The target is a DUF5615 domain-containing protein: MTVLLDENIPRKLKWRLIERGIEVVTVPEREWAGVKNGELLRRAEDEFDVLLTMDQGIEHQRNIASQALGIVIVVAPNNEYETLLPLVPEMEVALRQVKTGTVVFVVA

The starting antibody Fv, numbered sequentially along each chain: VH: EVQLQQPGPVLVKPGPSVKISCKASGFTFTKVYIHWVKQSHGKSLEWIGLVDPADGKTYYNQQFKGKATLTVDTSSSTAYMDLNSLTSEDSAVYYCTRSGIASKVIGVWGTGTTVTVSS VL: QIVLTQSPALMAASPGEKVTITCSVSSSVKTDYFHWYQQKSETSPKPWIYGASTPASGVPVRFSGSGSGTSYSLTISSMEAEDAATYYCQQYEGRLFTFGGGTKLEIK

Folding the sequences together gives this model.
Amino acid sequence: MTVLLDENIPRKLKWRLIERGIEVVTVPEREWAGVKNGELLRRAEDEFDVLLTMDQGIEHQRNIASQALGIVIVVAPNNEYETLLPLVPEMEVALRQVKTGTVVFVVA
Amino acid sequence: EVQLQQPGPVLVKPGPSVKISCKASGFTFTKVYIHWVKQSHGKSLEWIGLVDPADGKTYYNQQFKGKATLTVDTSSSTAYMDLNSLTSEDSAVYYCTRSGIASKVIGVWGTGTTVTVSS
Amino acid sequence: QIVLTQSPALMAASPGEKVTITCSVSSSVKTDYFHWYQQKSETSPKPWIYGASTPASGVPVRFSGSGSGTSYSLTISSMEAEDAATYYCQQYEGRLFTFGGGTKLEIK
Repeated sequence: MTVLLDENIPRKLKWRLIERGIEVVTVPEREWAGVKNGELLRRAEDEFDVLLTMDQGIEHQRNIASQALGIVIVVAPNNEYETLLPLVPEMEVALRQVKTGTVVFVVA
Repeated sequence: EVQLQQPGPVLVKPGPSVKISCKASGFTFTKVYIHWVKQSHGKSLEWIGLVDPADGKTYYNQQFKGKATLTVDTSSSTAYMDLNSLTSEDSAVYYCTRSGIASKVIGVWGTGTTVTVSS
Repeated sequence: QIVLTQSPALMAASPGEKVTITCSVSSSVKTDYFHWYQQKSETSPKPWIYGASTPASGVPVRFSGSGSGTSYSLTISSMEAEDAATYYCQQYEGRLFTFGGGTKLEIK
């Protein structure tokens, strides 16, 4: 399983997920920074199994059921590393459970 | 438990070749890269190359092309490194290691095999 | 081929001293592709600091990393006996991986 980490999630979280055995690549690593949600989803489904994001607008973007991609949306007061770090165990569970074409939420 | 198991020390003569095994367990062998690393004199680390077990493709450090050959047997989840034309310069500890295909972090190291090439 | 040059090759420090180890890279690399490893006697190396600046889980808070481009450092704010080890910098670019020559750190 390979996860694309959206640019609204702090890069430091990548390393915590990698330590848990989850393959993670960031949007900036692909040089996709600033790519709009529709195009981002189209690119991601070719290379990745799951998108991990804080952009709740993704849920309503295009027909997700037809995508070869699972989506995990993190809902938290802010995107600071210290705020998100306690959620890493719950993120791991969601990332391993999410099915292609579905959305799962991780809420603080 | 995630493991990369290698044989114990090997004593060989100059000239022929040696083949070192690396038995993987506790993870999906075809979803990682297997790397090999040489450590001379307990100090310097030299990356030899990697193999993708899914298709057998290999990528080598230029300094080791022609010296090392990396192969896999997916049915036994085992990687191999063959060192040819042995000289005393090949005496070292050799590690097999695992990285992610996308993340490429070398996070799992094998037990190491000491190769001693004696005259 | 990218060359990593560590300095010093060998040093000793008393308990409580600040330690700085440097790694120079022959051409600019991305911080996400730069890591530090620790190796103690009779053991395999292990990841110590990811992406130039993010300590691995379980690494004491006295360890930090910094740098970008061609110049990187590992700092121990207050040396302890258990920190005696050899430290390696490592980078990758494309499919090629390179290690530094190591810095052996001893306790006085």

Every structure here is computed, and every binding outcome is a prediction drawn from those models rather than a measurement.

Q: Is heavy-chain Ser103Ala + light-chain Pro55Ile predicted to strengthen or weaken binding?

A: Predicted to weaken it sharply. In the starting design, heavy-chain Ser103 rests against target Ile18 and hydrogen-bonds to target Glu23 through both backbone and side chain, while light-chain Pro55 has a backbone hydrogen bond to target Arg16. Losing serine's hydroxyl may matter, but the mutant has no reliable pose to confirm it. The start remains the running best.

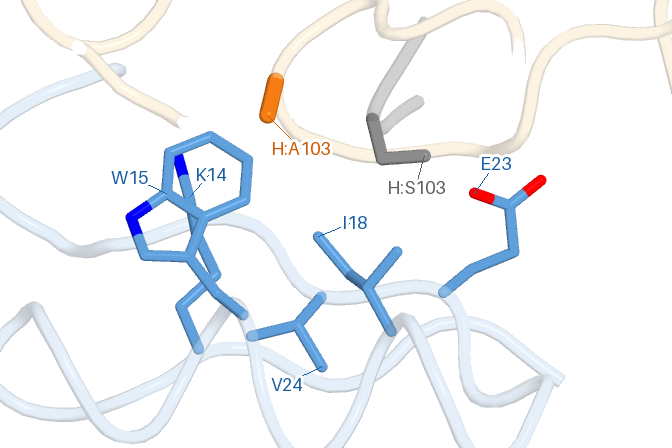
Heavy-chain Ser103Ala overlaid on the earlier pose, with the old side chain gray, the new one orange, and target residues including Ile18 and Glu23 blue. Each close-up shows one of several predicted models, with close polar atoms joined by dashes; the discussion ignores those that don't recur across predictions.

Q: What's the predicted binding outcome of heavy-chain Val105Trp + light-chain Asp32Trp?

A: A large reduction. Heavy-chain Val105 normally sits against target Trp15, and light-chain Asp32 forms salt bridges with target Arg11 and Lys14. The mutant cannot be placed with confidence, so crowding near Trp15 and the lost negative charge are only plausible causes.

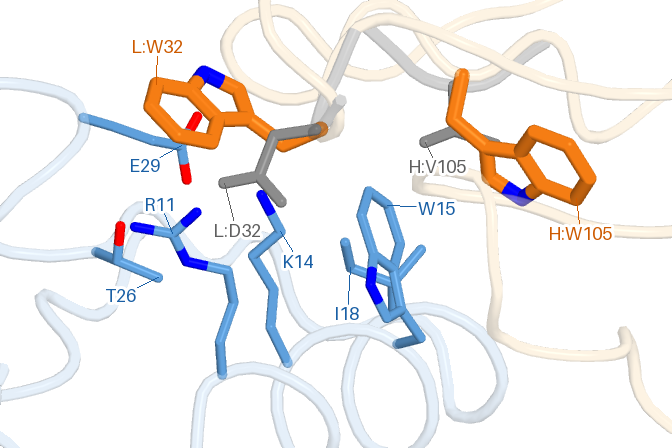
Heavy-chain Val105Trp + light-chain Asp32Trp on the earlier pose, near target Arg11, Lys14 and Trp15.

Q: If we introduce light-chain Lys30Arg + Gly51Leu, should we expect the binder to improve?

A: No, expect a steep decline. Light-chain Lys30 has no consistent target contact, and Gly51 just grazes target Trp15. There may be no room for leucine where glycine sits, though the mutant's pose is too uncertain to tell.

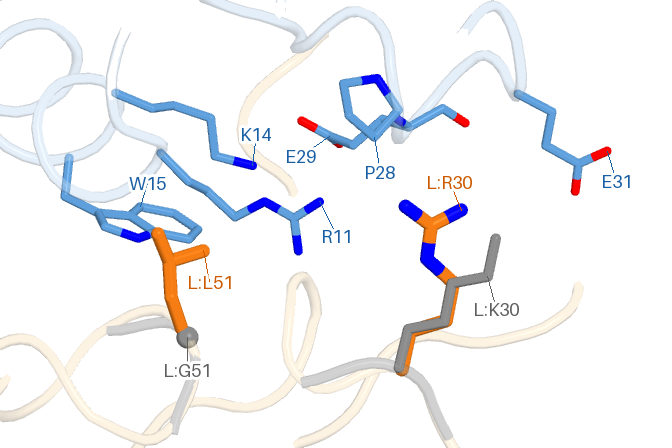
Light-chain Lys30Arg + Gly51Leu on the earlier pose, with target Arg11, Trp15 and Glu29.

Q: Is heavy-chain Ala102Leu + light-chain Asp32Gly predicted to strengthen or weaken binding?

A: Predicted to weaken it greatly. Heavy-chain Ala102 only brushes target Glu23 and Val25, whereas light-chain Asp32 pairs with target Arg11 and Lys14. Glycine cannot make those salt bridges, but with paired changes and no dependable pose, leucine's part is unknown.

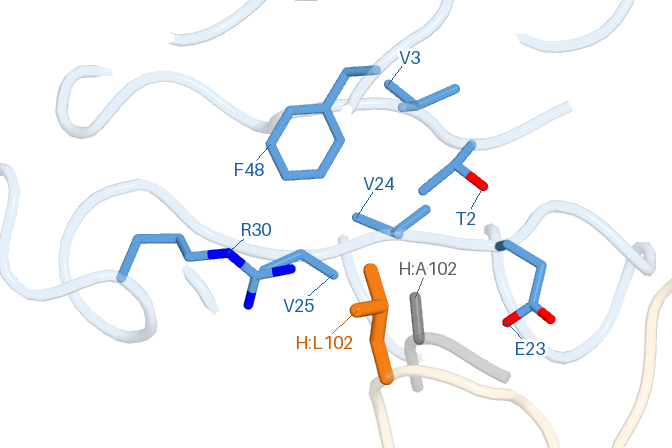
Heavy-chain Ala102Leu on the earlier pose, beside target Thr2, Glu23 and Val25.

Q: What's the predicted outcome of light-chain Tyr50Lys + Tyr92Phe?

A: A large reduction. Light-chain Tyr50, a framework residue, lies against target Trp15 and Glu19 and hydrogen-bonds to the latter; light-chain Tyr92 makes no lasting contact. Lysine could in principle pair with the glutamate, but probably cannot replace the ring's broad surface. No convincing pose emerges.

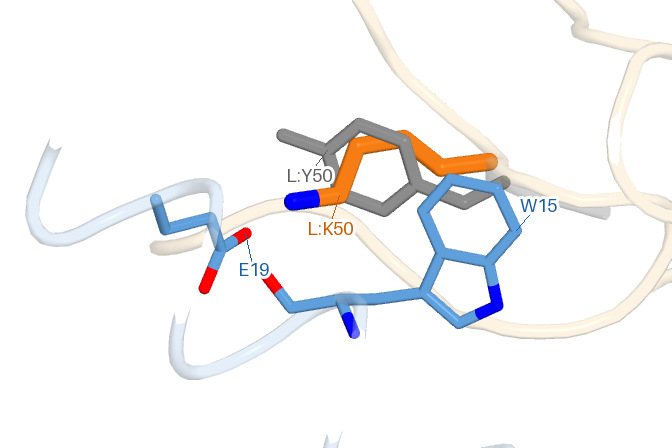
Light-chain Tyr50Lys on the earlier pose, with target Trp15 and Glu19.

Q: Should we expect heavy-chain Ala102Asn + light-chain Ser57Phe to improve the binder?

A: No, expect a major decline. Light-chain Ser57 holds target Glu19 through backbone and side-chain hydrogen bonds, and phenylalanine has no hydroxyl to offer. Heavy-chain Asn102 adds a polar group where alanine skims target Glu23 and Val25. Either could hurt, and the mutant's placement is unreliable.

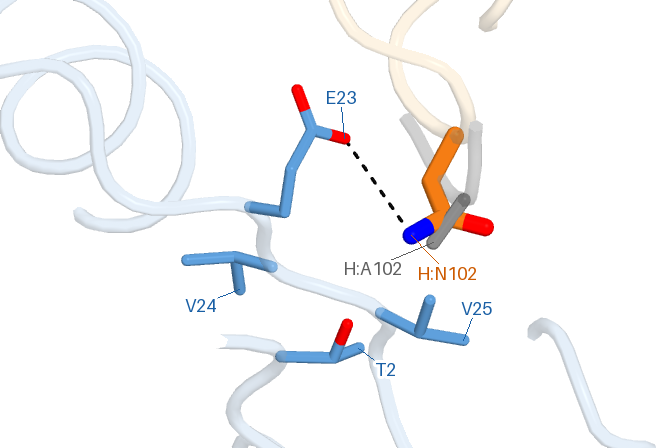
Heavy-chain Ala102Asn with target Thr2, Glu23 and Val25.

Q: Is heavy-chain Gly100His + Ile101Ser predicted to strengthen or weaken binding?

A: Predicted to weaken it considerably, so the start is still the running best. In this CDR-H3 loop, Gly100 scarcely reaches target Glu23 and Ile101 makes a backbone hydrogen bond to it. Serine could keep that bond, so these contacts don't explain the drop, and the mutant gives no trustworthy pose.

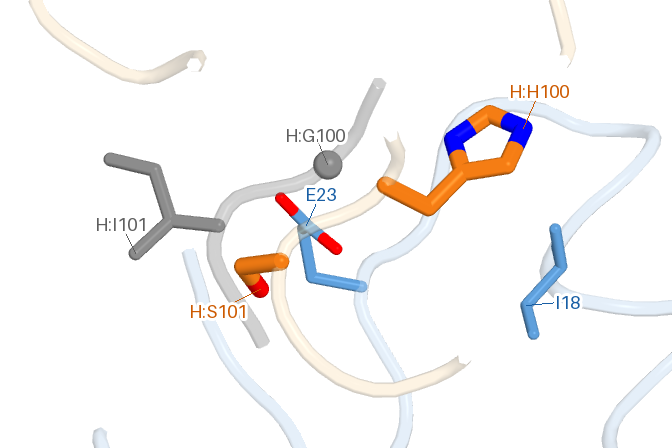
Heavy-chain Gly100His + Ile101Ser on the earlier pose, near target Ile18 and Glu23.

Q: What's the predicted binding outcome of light-chain Tyr50Arg + Ser57Gly?

A: A large reduction. These changes remove both hydroxyls that bond to target Glu19, along with the ring against target Trp15. The new pose is uncertain, but again a positive charge at light-chain position 50 does not appear to compensate.

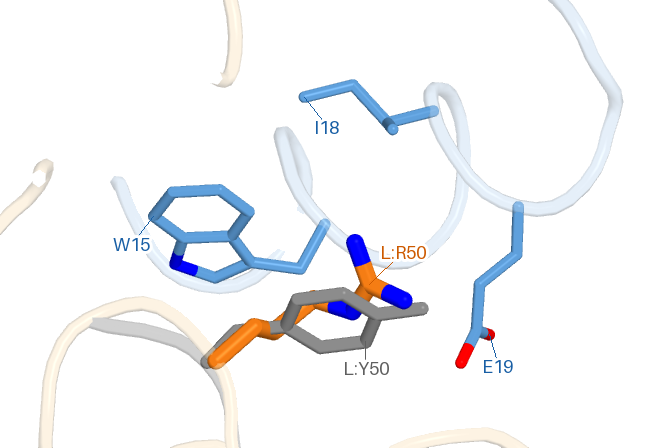
Light-chain Tyr50Arg on the earlier pose, with target Trp15, Ile18 and Glu19.

Q: If we introduce heavy-chain Gly100Leu + Ala102Ile, should we expect the binder to improve?

A: Yes, improvement is expected. Where glycine and alanine hardly reach the target, Leu100 now nestles against target Ile18, Gly21 and Glu23, and Ile102 meets target Thr2 and Glu23, with a backbone hydrogen bond to the latter. Light-chain Asp32 also gains contact with target Trp15. The larger hydrophobic side chains probably fill unused space, and both enter the running best.

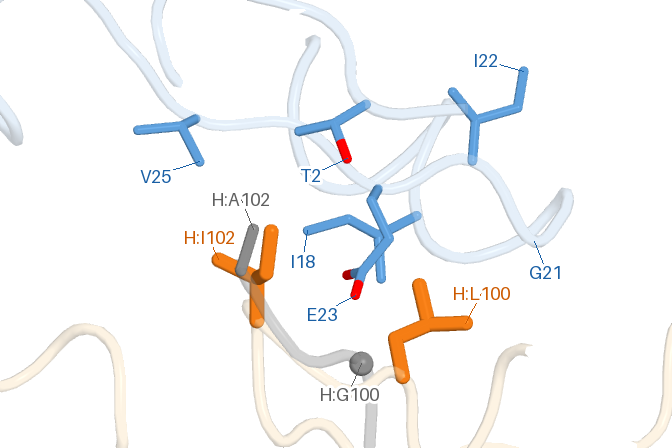
Heavy-chain Gly100Leu + Ala102Ile with target Thr2, Ile18, Gly21 and Glu23.

Q: Is heavy-chain Leu100Arg + Ser103Asp predicted to strengthen or weaken binding?

A: Predicted to weaken it sharply. Both original residues touch target Ile18 and Glu23. The changes would put charges beside that hydrophobic isoleucine, and aspartate may repel the glutamate, although no reliable pose is available to check.

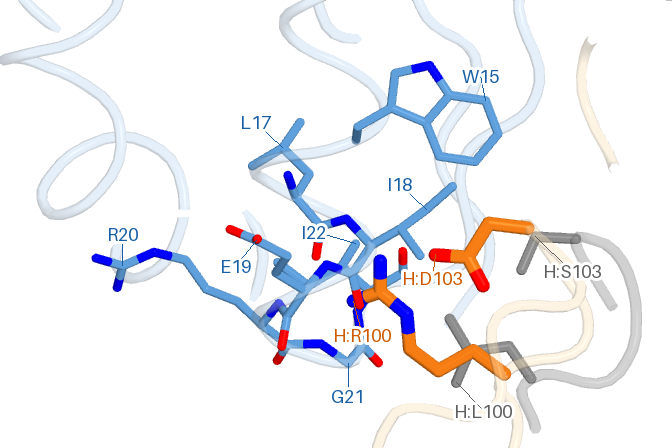
Heavy-chain Leu100Arg + Ser103Asp on the earlier pose, near target Trp15, Ile18 and Gly21.

Q: What's the predicted outcome of heavy-chain Ile101Lys + light-chain Val29Ile?

A: An improvement, and both changes carry forward. Heavy-chain Lys101 keeps the backbone hydrogen bond to target Glu23, and heavy-chain Ser103 recovers a side-chain bond to it that the previous running best lacks. Light-chain position 29 has no steady contact before or after. Lysine may suit the nearby negative charge, but no salt bridge appears, and neither change can be credited alone.

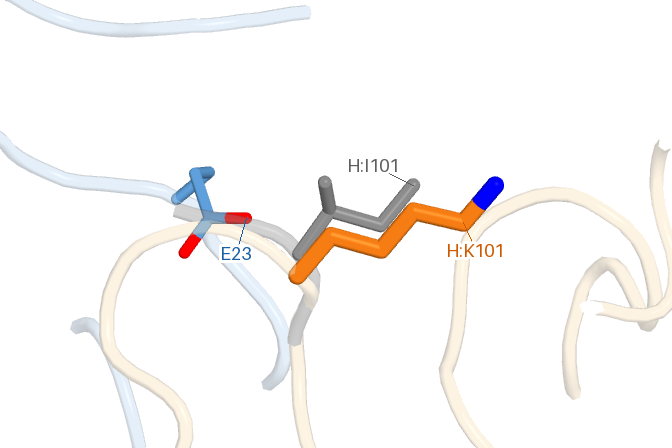
Heavy-chain Ile101Lys beside target Glu23.

Q: Should we expect heavy-chain Ile102Tyr + light-chain Ser57His to improve the binder?

A: No, expect a steep decline. In the running best, heavy-chain Ile102 leans on target Glu23 and Val25; tyrosine leans on target Thr2 and Val25 instead. Both changed positions keep their backbone bonds, but side-chain hydrogen bonds vanish from light-chain position 57 to target Glu19 and from heavy-chain Ser103 to target Glu23, which may contribute to the loss.

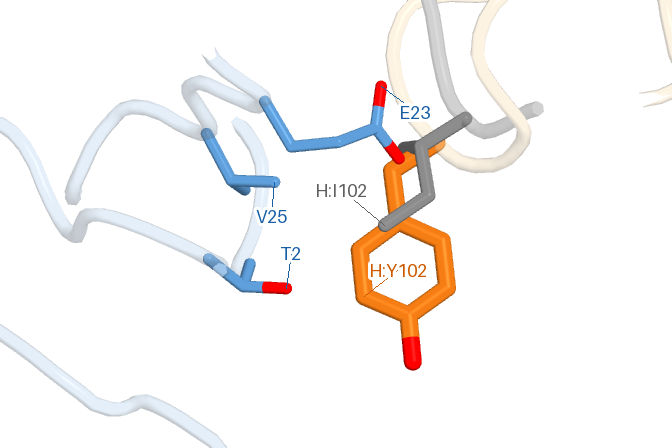
Heavy-chain Ile102Tyr with target Thr2, Glu23 and Val25.

Q: Is heavy-chain Lys101Glu + Ile102Tyr predicted to strengthen or weaken binding?

A: Predicted to weaken it greatly. Both original residues have backbone hydrogen bonds to target Glu23. Glutamate brings a like charge near it, and tyrosine may fit less well against target Val25 than isoleucine does. Without a credible pose, these remain inferences.

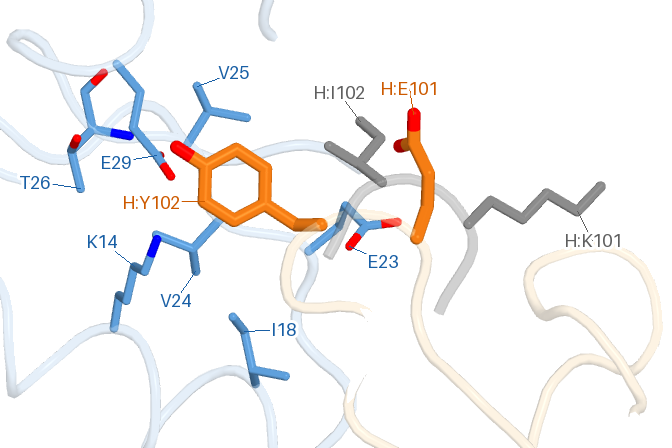
Heavy-chain Lys101Glu + Ile102Tyr on the earlier pose, with target Ile18, Glu23 and Val25.

Q: What's the predicted binding outcome of heavy-chain Leu100Val + Ile102Val?

A: A large reduction, though each side chain loses only a carbon. Val102 keeps isoleucine's contacts, but Val100 touches only target Ile18 and Glu23, giving up Gly21 and Ile22. Heavy-chain Lys101 and Ser103 lose their backbone bonds to target Glu23, and Ser103 slips off Ile18. The longer side chains seem to help seat the whole loop.

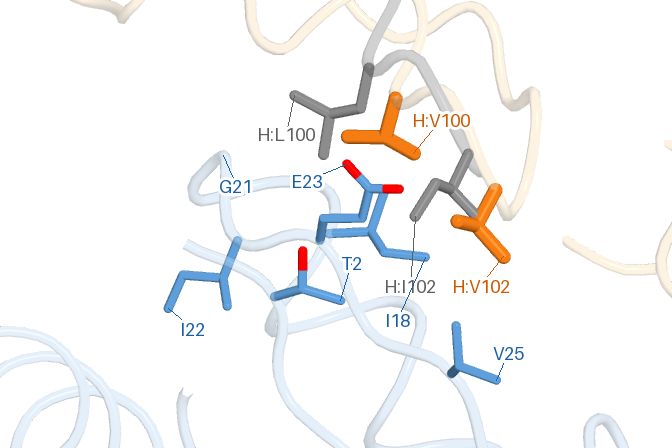
Heavy-chain Leu100Val + Ile102Val with target Ile18, Gly21, Ile22, Glu23 and Val25.

Q: If we introduce heavy-chain Lys101Arg + Ile102Ala, should we expect an improvement?

A: No, expect a major decline. Both backbone bonds to target Glu23 survive, and light-chain Asp32 gains packing with target Arg11. However, alanine no longer packs against target Val25, and heavy-chain Ser103 loses its side-chain bond to Glu23. Since arginine preserves the charge, the shortened side chain is the likelier cause, though it isn't tested alone.

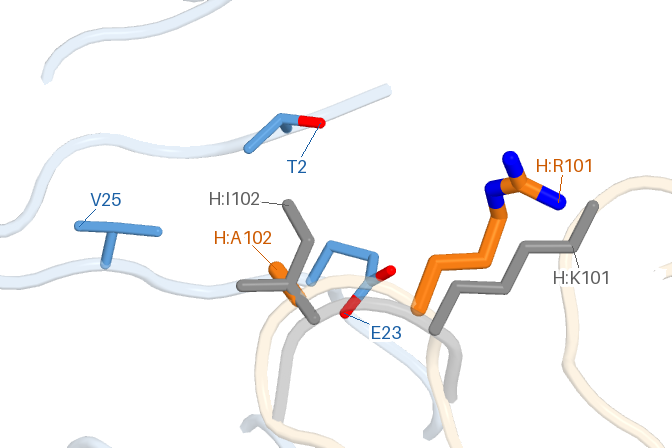
Heavy-chain Lys101Arg + Ile102Ala near target Thr2, Glu23 and Val25.

Q: Is heavy-chain Gly107Val + light-chain Pro55Leu predicted to strengthen or weaken binding?

A: Predicted to strengthen it. Heavy-chain Val107 presses against target Glu19, where glycine has no stable contact. Light-chain Leu55 gives up proline's backbone hydrogen bond to target Arg16 and merely brushes that residue. The new packing may outweigh the lost bond, and both changes join the running best.

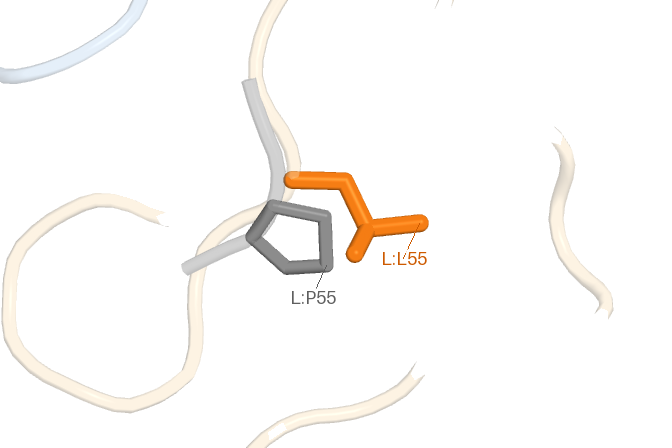
Light-chain Pro55Leu, with no target residue close enough to be drawn.

Q: What's the predicted outcome of heavy-chain Val107Asn + light-chain Ala56Asn?

A: A large reduction. Heavy-chain Asn107 trades valine's packing for glancing contact with target Ile18 and Glu19, while light-chain position 56 skims target Arg16 and Glu19 either way. Light-chain Leu55 gains a backbone bond to Arg16, but light-chain Ser57 loses its own to Glu19, and heavy-chain Leu100 leaves target Ile22. A nonpolar residue may fit heavy-chain position 107 better.

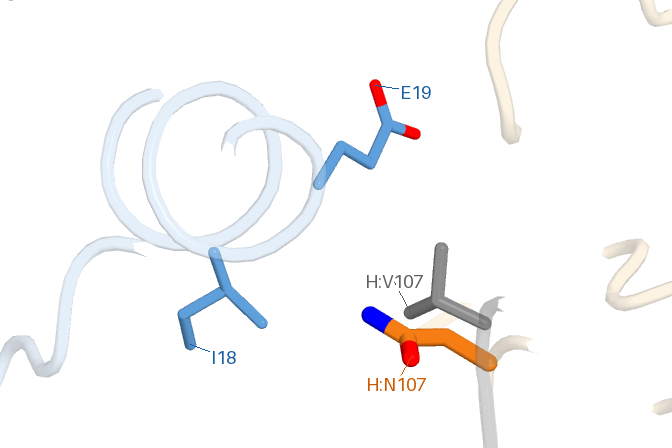
Heavy-chain Val107Asn with target Ile18 and Glu19.

Q: Should we expect heavy-chain Ser103Tyr + light-chain Asp32Pro to improve the binder?

A: No, expect a steep decline. Heavy-chain Tyr103 still touches target Ile18 and finds hydrogen bonds to target Lys14 and Glu29, but abandons Glu23. Light-chain Pro32 loses the salt bridges to target Arg11 and Lys14. Elsewhere, hydrogen bonds form to target Arg16 and Glu19, while heavy-chain Leu100 and Val107 and light-chain Thr54 each shed packing. The new bonds apparently cannot repay those losses.

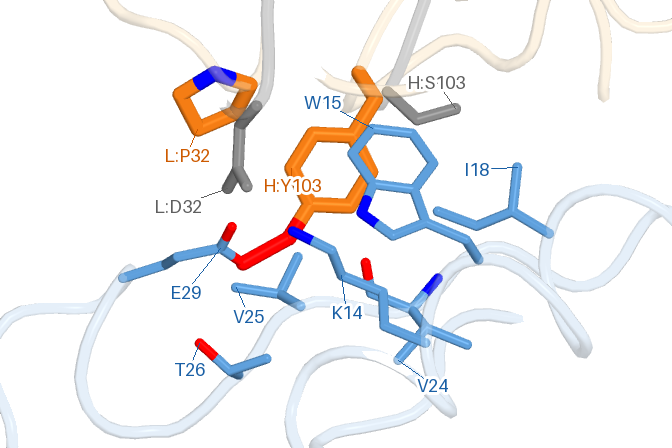
Heavy-chain Ser103Tyr + light-chain Asp32Pro with target Lys14, Trp15, Ile18 and Glu29.

The overall best carries heavy-chain Gly100Leu + Ile101Lys + Ala102Ile + Gly107Val and light-chain Val29Ile + Pro55Leu. Its interface is confidently modelled, and it is predicted to bind far better than the start.

Its sequence is: VH: EVQLQQPGPVLVKPGPSVKISCKASGFTFTKVYIHWVKQSHGKSLEWIGLVDPADGKTYYNQQFKGKATLTVDTSSSTAYMDLNSLTSEDSAVYYCTRSLKISKVIVVWGTGTTVTVSS VL: QIVLTQSPALMAASPGEKVTITCSVSSSIKTDYFHWYQQKSETSPKPWIYGASTLASGVPVRFSGSGSGTSYSLTISSMEAEDAATYYCQQYEGRLFTFGGGTKLEIK

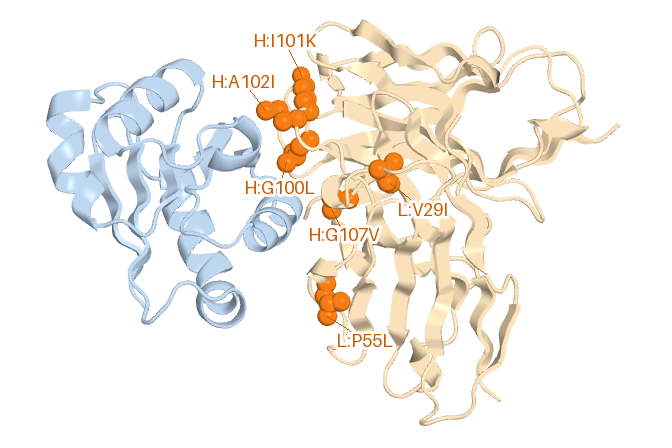
The final complex, with the target pale blue, the binder pale orange, and side chains that differ from the start as orange spheres.

So what does this target want? The predictions favor a heavy-chain CDR-H3 that holds target Glu23 through backbone hydrogen bonds at positions 101 to 103, with a small hydroxyl side chain at 103 and perhaps a positive charge at 101. Around those bonds they favor well-sized aliphatic residues: Leu100 across target Ile18, Gly21 and Ile22, Ile102 against target Val25, Val105 against target Trp15, and Val107 against target Glu19.

On the light chain, they favor an acidic Asp32 facing target Arg11 and Lys14, and an aromatic Tyr50 spanning target Trp15 and Glu19. Light-chain His35 and Thr54 add packing on target Trp15, and light-chain Ser57 supplies a backbone bond to target Glu19.

Because the changes come in pairs, single-position rules are inferences. Still, the predictions argue against stripping those salt bridges or the Tyr50 ring, shortening heavy-chain Leu100 and Ile102, placing acids near target Glu23, or putting bulky aromatics at heavy-chain positions 102, 103 and 105 or light-chain position 57.